User: The target is soybean UDP-glycosyltransferase 73B5, or a portion of it: MEGSEALKMYVLPFPSPGHTIPLINLAQILALKGHHITILTTPSNAQVLPNNLNVHTFDFPSDQVGLPSGLENAASAGDSVTAHKILKAALLLKPQIETLVQQNPPHVLISDFMFRWSSKLGVPTLLFTPMPIFVDCVF

The starting design is an 85-residue minibinder: SSEEEKPPILQAILPALADLGDDEFYIVATWPGDDDDDDDDDDYPFSFDESDANAAYYKLSENREIRIYRNGGRIFIKLVNLPAN

Computed backbone of the complex, before any changes:
Amino acid sequence: MEGSEALKMYVLPFPSPGHTIPLINLAQILALKGHHITILTTPSNAQVLPNNLNVHTFDFPSDQVGLPSGLENAASAGDSVTAHKILKAALLLKPQIETLVQQNPPHVLISDFMFRWSSKLGVPTLLFTPMPIFVDCVF
Amino acid sequence: SSEEEKPPILQAILPALADLGDDEFYIVATWPGDDDDDDDDDDYPFSFDESDANAAYYKLSENREIRIYRNGGRIFIKLVNLPAN
Repeated sequence: MEGSEALKMYVLPFPSPGHTIPLINLAQILALKGHHITILTTPSNAQVLPNNLNVHTFDFPSDQVGLPSGLENAASAGDSVTAHKILKAALLLKPQIETLVQQNPPHVLISDFMFRWSSKLGVPTLLFTPMPIFVDCVF
Repeated sequence: SSEEEKPPILQAILPALADLGDDEFYIVATWPGDDDDDDDDDDYPFSFDESDANAAYYKLSENREIRIYRNGGRIFIKLVNLPAN
């Protein structure tokens, strides 16, 4: 009988409209299959997640990019300048992500490709992009 | 070793990918200790020559499959829609 070993997994979505939904869907399927899933996100983004997922929140560096607190996803931006600042602030999460993963390593990290440096943190890493098949011919 | 970690992780991930909806996606899987020549943080991990890669194909439905390529110490996983017959 094949036994399914439960794995500890972190899922790290990028806070942009087309990136988050597919990764959260994958996380829910993995959780339903019995794995221990923690979504790595920020406080405002955590509020819209399904209740059945474990969540870890980082401090979102709103002040470093000149944003009001709570504006943490490009879907909420209202204009391209604000969206750009949100995405830059998301990339500034790097030290907090590094600290968490190094101190509490999972069996696997499932990360948006926008955080691709995360593949070098010493754990098996799946870099995920929700891009159409056409895009992989351009890169 | 990293080779001992790959089968359990792939065994967990592939069934979950099969249960996703109609979205297409691309995954690059990397393991600690695999030899990746001169990967910079700025390199885009999805670029490789498919004609040089070993591939495995897993049919999910009439018009969808998972393709798995091994190249340069990395594993590339595509979920693709196929043209209708």

Where do they meet?

Model: The binder's first helix lies against a target helix bearing Leu26, Ile29, Leu30 and Lys33. Its first strand pairs, backbone to backbone, with the target strand from Thr125 to Thr129. All structures and outcomes here are computed rather than measured, so real binding may differ.

User: Each trial alters the best design so far, the incumbent. The first puts leucine in place of both binder Glu5, which grazes target Pro124, and binder Ala16, which rests on target Ile29, Leu30 and Lys33. Should I expect a boost in binding?

Model: No, expect a decline. Leu5 reaches target His107, but Leu16 loses target Lys33, and neighboring helix contacts slip. A bulkier residue at 16 may push the helices apart, though either change could be responsible.

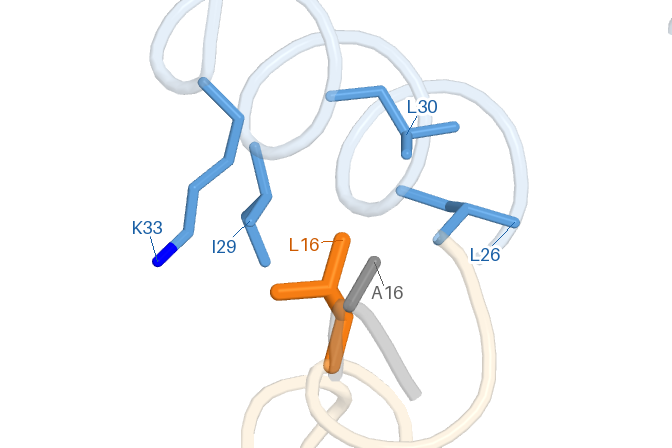
Leucine (orange) in place of binder Ala16 (gray), with target Leu26, Ile29, Leu30 and Lys33 (blue). Each close-up shows one of several predicted models, with close polar atoms joined by dashes; only those that persist from model to model count as bonds in the text.

User: Valine replaces both binder Ala29, which brushes target Thr125 and Leu126, and binder Phe46, a loop residue against target Phe113 and Thr129. Tighter or looser?

Model: Neither; predicted affinity roughly matches the incumbent's. Val29 settles on target Leu126, while Val46 only skims target Phe134. A gain and a loss may cancel.

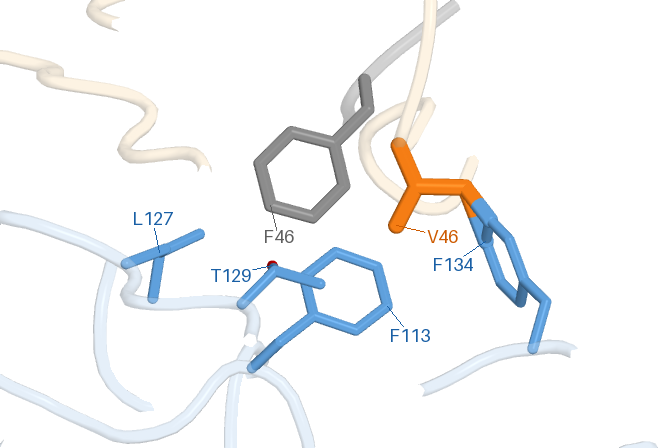
Valine in place of binder Phe46, with target Phe113, Leu127, Thr129 and Phe134.

User: Take lysine in place of binder Glu24, lightly touching target Pro130 through Ile133, and arginine in place of binder Ile27, against target Leu126 and Phe128. Which binds more strongly, variant or incumbent?

Model: The incumbent is predicted to be far stronger, and the variant has no reliable placement. Burying a charge against two nonpolar side chains is a likely cause, although Lys24 may contribute.

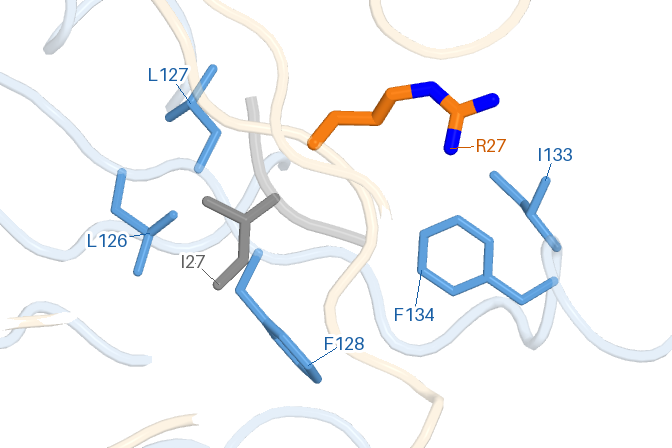
Arginine in place of binder Ile27, with target Leu126, Leu127 and Phe128.

User: In the loop after the helix, tyrosine replaces binder Leu20, which contacts target Asn25, Leu26 and Ile29, and glycine replaces binder Asp23, which has no steady partner. Is this a better binder?

Model: Yes, it is predicted to be better, and both changes carry forward. Tyr20 keeps those contacts and hydrogen-bonds to the backbone of target Pro22. The ring may cover the target helix more fully, while glycine may ease the turn into the strand; their effects are not separated.

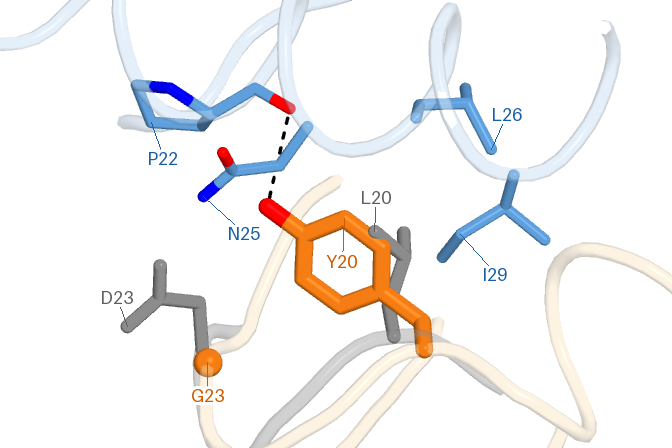
Tyrosine and glycine in place of binder Leu20 and Asp23, with target Pro22, Asn25, Leu26 and Ile29.

User: Aspartate replaces binder Pro15, beside target Lys33, and leucine replaces binder Tyr26, which pairs with target Thr129 and touches target Met131. Is binding worse?

Model: No, it is modelled as about the same. Asp15 still meets target Lys33. Leu26 loses target Met131 but keeps the backbone hydrogen bond, which probably matters more than the ring.

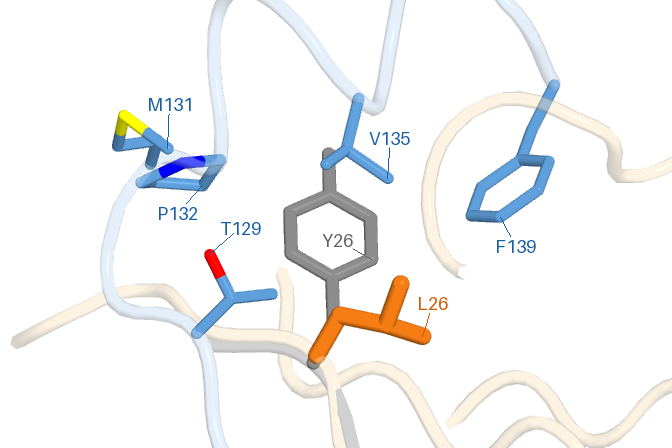
Leucine in place of binder Tyr26, with target Thr129, Met131 and Pro132.

User: Consider asparagine in place of binder Asp19, salt-bridged to target Lys33, and glutamate in place of binder Phe25, on target Phe128. What happens to binding?

Model: Decline, predicted to be large. No dependable pose emerges. Asparagine cannot form a salt bridge, and glutamate brings charge to an aromatic surface, so either could be to blame.

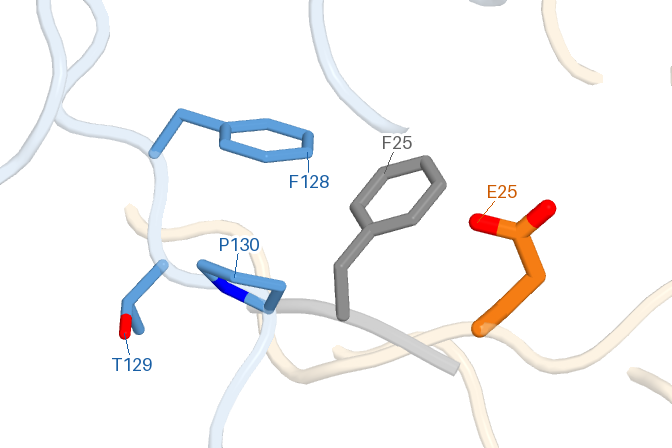
Glutamate in place of binder Phe25, overlaid on the earlier pose, with target Phe128, Thr129 and Pro130.

User: Binder loop residues Asp42 and Asp43 make no lasting target contact. Should I expect glutamate and methionine in their respective places to boost binding?

Model: No, expect essentially no change. Glu42 grazes target Arg116, and Met43 lies on target Ile133 and Phe134. Ordering a flexible loop may cost as much as these contacts return.

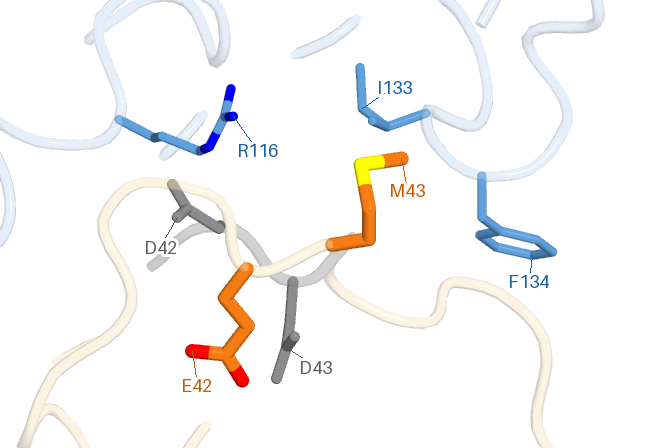
Glutamate and methionine in place of binder Asp42 and Asp43, with target Arg116, Ile133 and Phe134.

User: Arginine replaces both binder Tyr20, on the target helix from Pro22 to Ile29, and binder Ile27, on target Leu126 and Phe128. Tighter or looser?

Model: Far looser in the prediction, with no trustworthy pose. Both variants carrying Arg27 fare badly, which suggests that this position resists charge, though losing the tyrosine may also hurt.

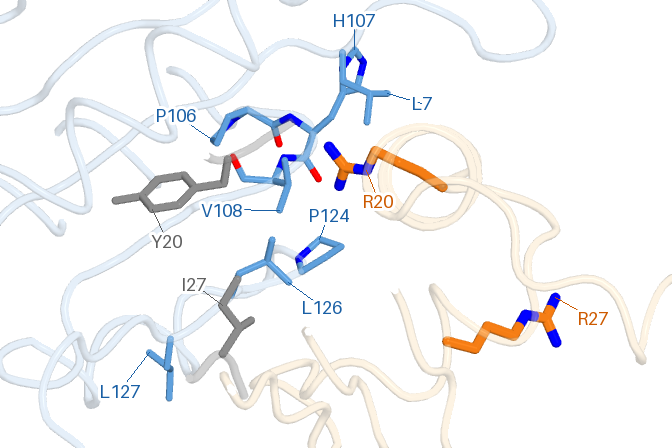
Arginines in place of binder Tyr20 and Ile27, overlaid on the earlier pose, with target Val108, Pro124, Leu126 and Leu127.

User: Take phenylalanine in place of binder Glu5, currently without a steady contact, and valine in place of binder Phe25, on target Phe128. How does this rank against the incumbent?

Model: The variant is predicted to be stronger and becomes the incumbent. Val25 keeps target Phe128, while Phe5 finds no steady partner. Binder Ala12 gains target His35, and binder Tyr20 adds packing against target Pro22 and a backbone hydrogen bond to target Asn25. Valine favors strands and may let the binder seat more closely, but neither change is tested alone.

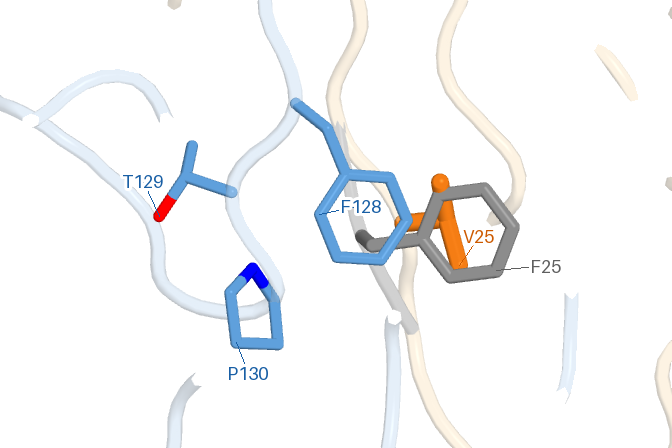
Valine in place of binder Phe25, with target Phe128, Thr129 and Pro130.

User: On this incumbent, aspartate again replaces binder Pro15, beside target Lys33, and leucine replaces binder Tyr26, now spanning target Thr129 through Pro132. Is that a better binder?

Model: No, they are predicted to be on par. Asp15 stays by target Lys33, and Leu26 touches target Met131 and keeps its backbone bond. The ring again looks dispensable.

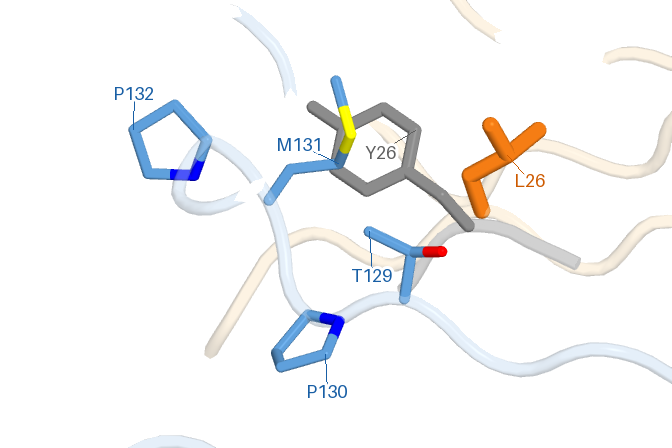
Leucine in place of binder Tyr26, with target Thr129, Pro130, Met131 and Pro132.

User: Arginine replaces binder Pro8, which skims target Leu7, and leucine replaces binder Thr30, backbone-paired with target Thr125. Is binding worse?

Model: No, computed binding is about the same. Arg8 leans on target Leu7, and Leu30 keeps the pairing while adding target Ser119 and Leu127. The contacts do not explain why this brings no gain.

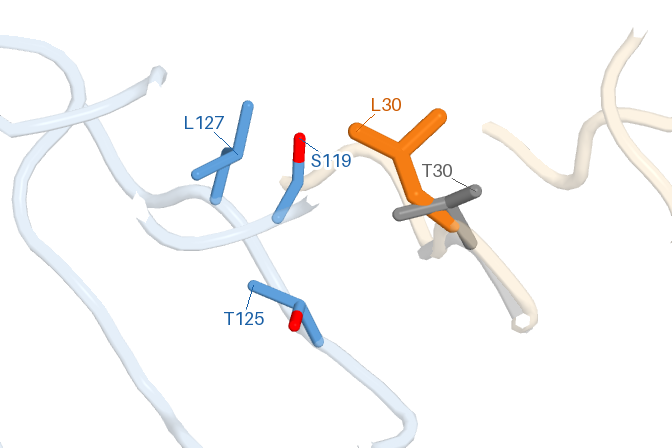
Leucine in place of binder Thr30, with target Ser119, Thr125 and Leu127.

User: Consider aspartate in place of binder Ile9, nestled among target Val108, Pro124 and Leu126, and threonine in place of binder Val25, on target Phe128. A verdict on the effect?

Model: Decline, and a steep one as modelled. The binder cannot be placed with confidence. Both changes bring polarity to nonpolar patches, and the charged aspartate is plausibly the costlier.

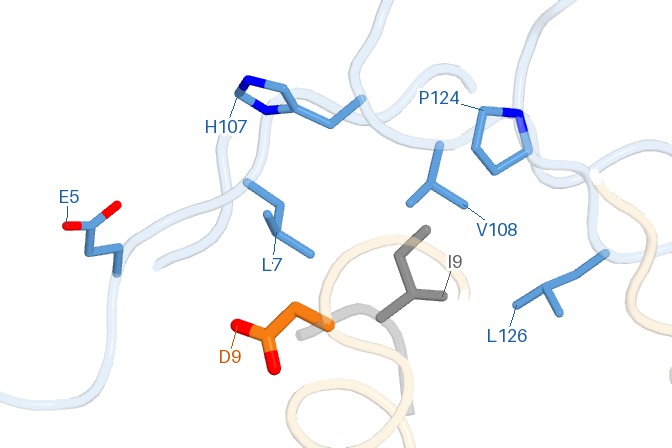
Aspartate in place of binder Ile9, with target Val108, Pro124 and Leu126.

User: Glutamate replaces binder Asp19, the salt-bridge partner of target Lys33, and threonine replaces binder Asp41, a loop residue with no stable contact. Should I expect a boost?

Model: No, expect similar binding. Glu19 preserves the bridge and Thr41 stays unengaged. The flexible lysine can apparently reach either acid.

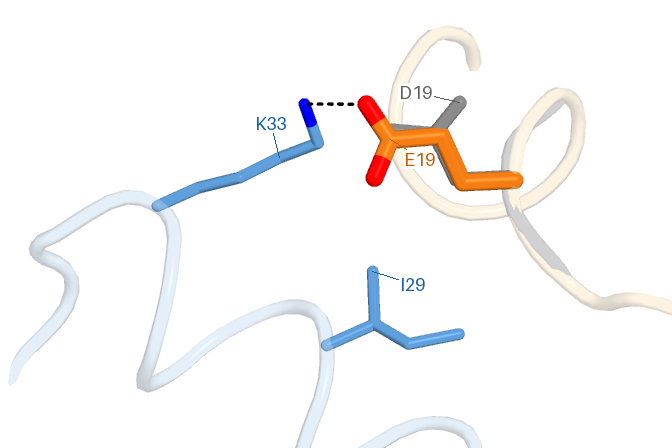
Glutamate in place of binder Asp19, with target Ile29 and Lys33.

User: Threonine replaces binder Tyr20, which covers target Pro22, Asn25, Leu26 and Ile29, and phenylalanine returns in place of binder Val25, on target Phe128. Tighter or looser?

Model: Looser, by prediction. Thr20 retains only target Ile29 and loses both hydrogen bonds, while Phe25 touches target Phe128 and Pro130. Threonine is probably too short to span the patch, though the reversal at 25 may share the blame.

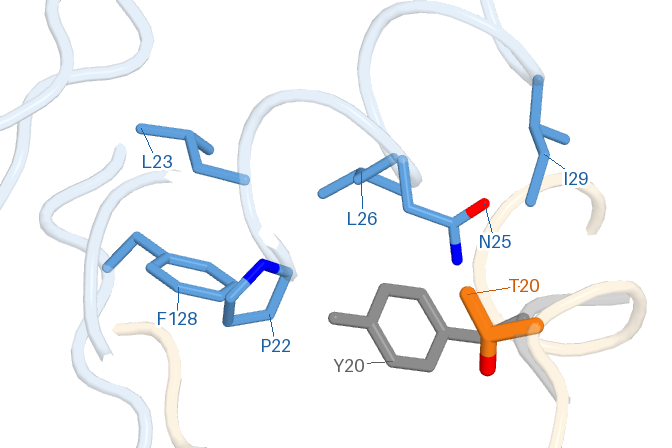
Threonine in place of binder Tyr20, with target Pro22, Asn25, Leu26 and Ile29.

User: Combine glutamate in place of binder Asp19, bridged to target Lys33, with leucine in place of binder Thr30, paired with target Thr125. Which is stronger, variant or incumbent?

Model: Neither; their predicted binding looks equivalent. Bridge and pairing persist, and Leu30 again reaches target Ser119 and Leu127. Both positions seem to have some latitude while those bonds hold.

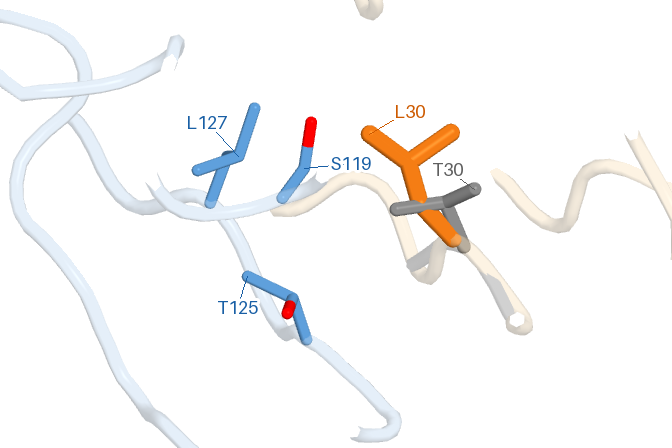
Leucine in place of binder Thr30, with target Ser119, Thr125 and Leu127.

User: Proline replaces binder Ala12, against target His35, and glutamate replaces binder Ile27, against target Leu126 and Phe128. Is this a better binder?

Model: No, it is predicted to be far poorer, and its pose is uncertain. Position 27 seems to suit negative charge no better than positive, but proline may also disrupt the helix, since it lacks a backbone amide hydrogen.

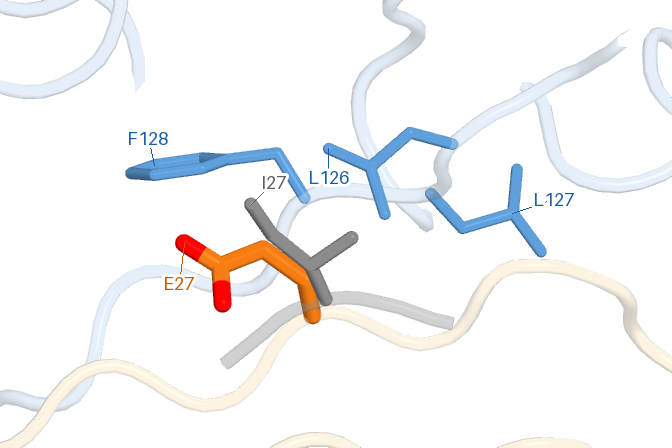
Glutamate in place of binder Ile27, with target Leu126, Leu127 and Phe128.

User: Take leucine in place of binder Thr30, paired with target Thr125, and phenylalanine in place of binder Trp31, resting on target Pro124. Is binding worse?

Model: No, expect about the same. Leu30 adds target Ser119 and Leu127 as before, and Phe31 still covers the proline, so a smaller ring seems sufficient.

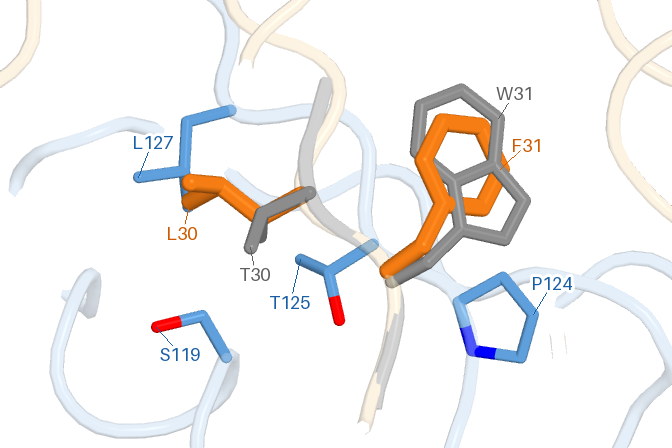
Leucine and phenylalanine in place of binder Thr30 and Trp31, with target Ser119, Pro124, Thr125 and Leu127.

User: In the helix, methionine replaces binder Ile9, among target Val108, Pro124 and Leu126, and alanine replaces binder Leu17, which brushes target Leu26. The effect?

Model: Decline, as predicted binding goes. Met9 keeps those partners and adds target Thr125, but Ala17 has no steady contact, and binder Tyr20 loses its bond to target Asn25. Flexible methionine may fit less snugly, or alanine may leave a gap beneath the helix.

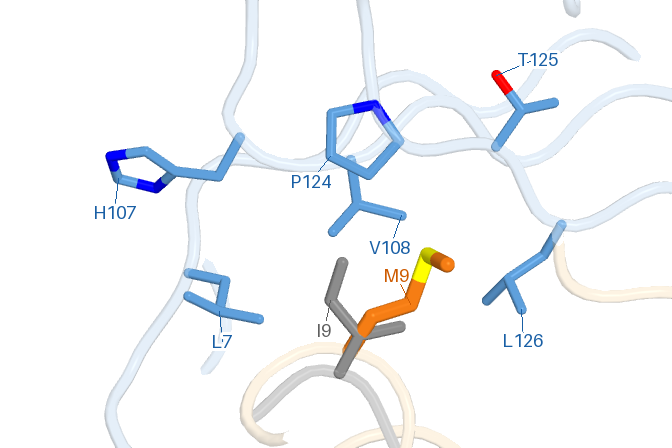
Methionine in place of binder Ile9, with target Val108, Pro124, Thr125 and Leu126.

User: Phenylalanine replaces binder Tyr20, which lies on the target helix and hydrogen-bonds to its Pro22, and tryptophan replaces binder Phe46, now on target Ile133. Should I expect a boost?

Model: No, expect no real change. Phe20 loses that bond but keeps the packing, while Trp46 adds target Phe113, Leu127 and Thr129. The ring at 20 probably matters more than its hydroxyl, unless tryptophan masks a loss.

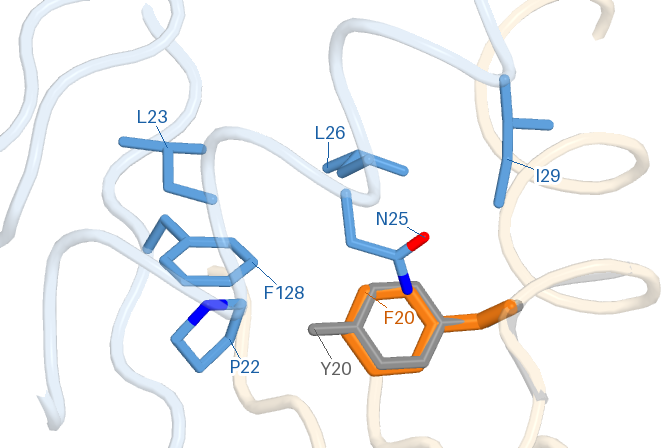
Phenylalanine in place of binder Tyr20, with target Pro22, Asn25, Leu26 and Ile29.

User: Which design is best overall?

Model: The incumbent, with phenylalanine in place of binder Glu5, tyrosine in place of Leu20, glycine in place of Asp23 and valine in place of Phe25. It is predicted to bind far better than the start, with a confidently modelled interface.

Its sequence is: SSEEFKPPILQAILPALADYGDGEVYIVATWPGDDDDDDDDDDYPFSFDESDANAAYYKLSENREIRIYRNGGRIFIKLVNLPAN

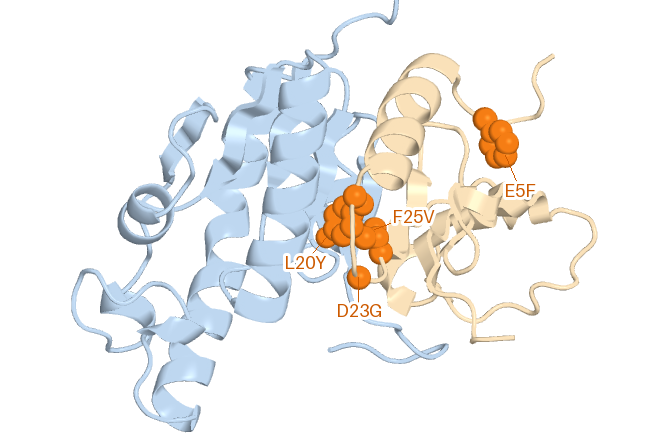
The final complex, with the target pale blue, the binder pale orange and side chains that differ from the start as orange spheres.

User: What does this target want from a binder?

Model: The predictions favor a nonpolar helix face beside a paired strand. On the helix, binder Ile9 fits among target Val108, Pro124 and Leu126, while binder Ile13 and the small Ala16 meet target Leu30 and its neighbors. Either acid at binder position 19 pairs with target Lys33, and an aromatic ring at 20 covers target Pro22, Asn25, Leu26 and Ile29.

On the strand, binder positions 26, 28 and 30 bond through their backbones to target Thr129, Leu127 and Thr125, while the branched, nonpolar Val25 and Ile27 of the binder together cover target Phe128 and Leu126. Extra contacts from binder positions 30, 43 and 46 bring no evident gain.

Because the changes come in pairs, the cautions are inferences. The predictions favor avoiding charge at binder positions 9, 25 and 27, proline at 12, added bulk at 16, and short side chains at 17 and 20.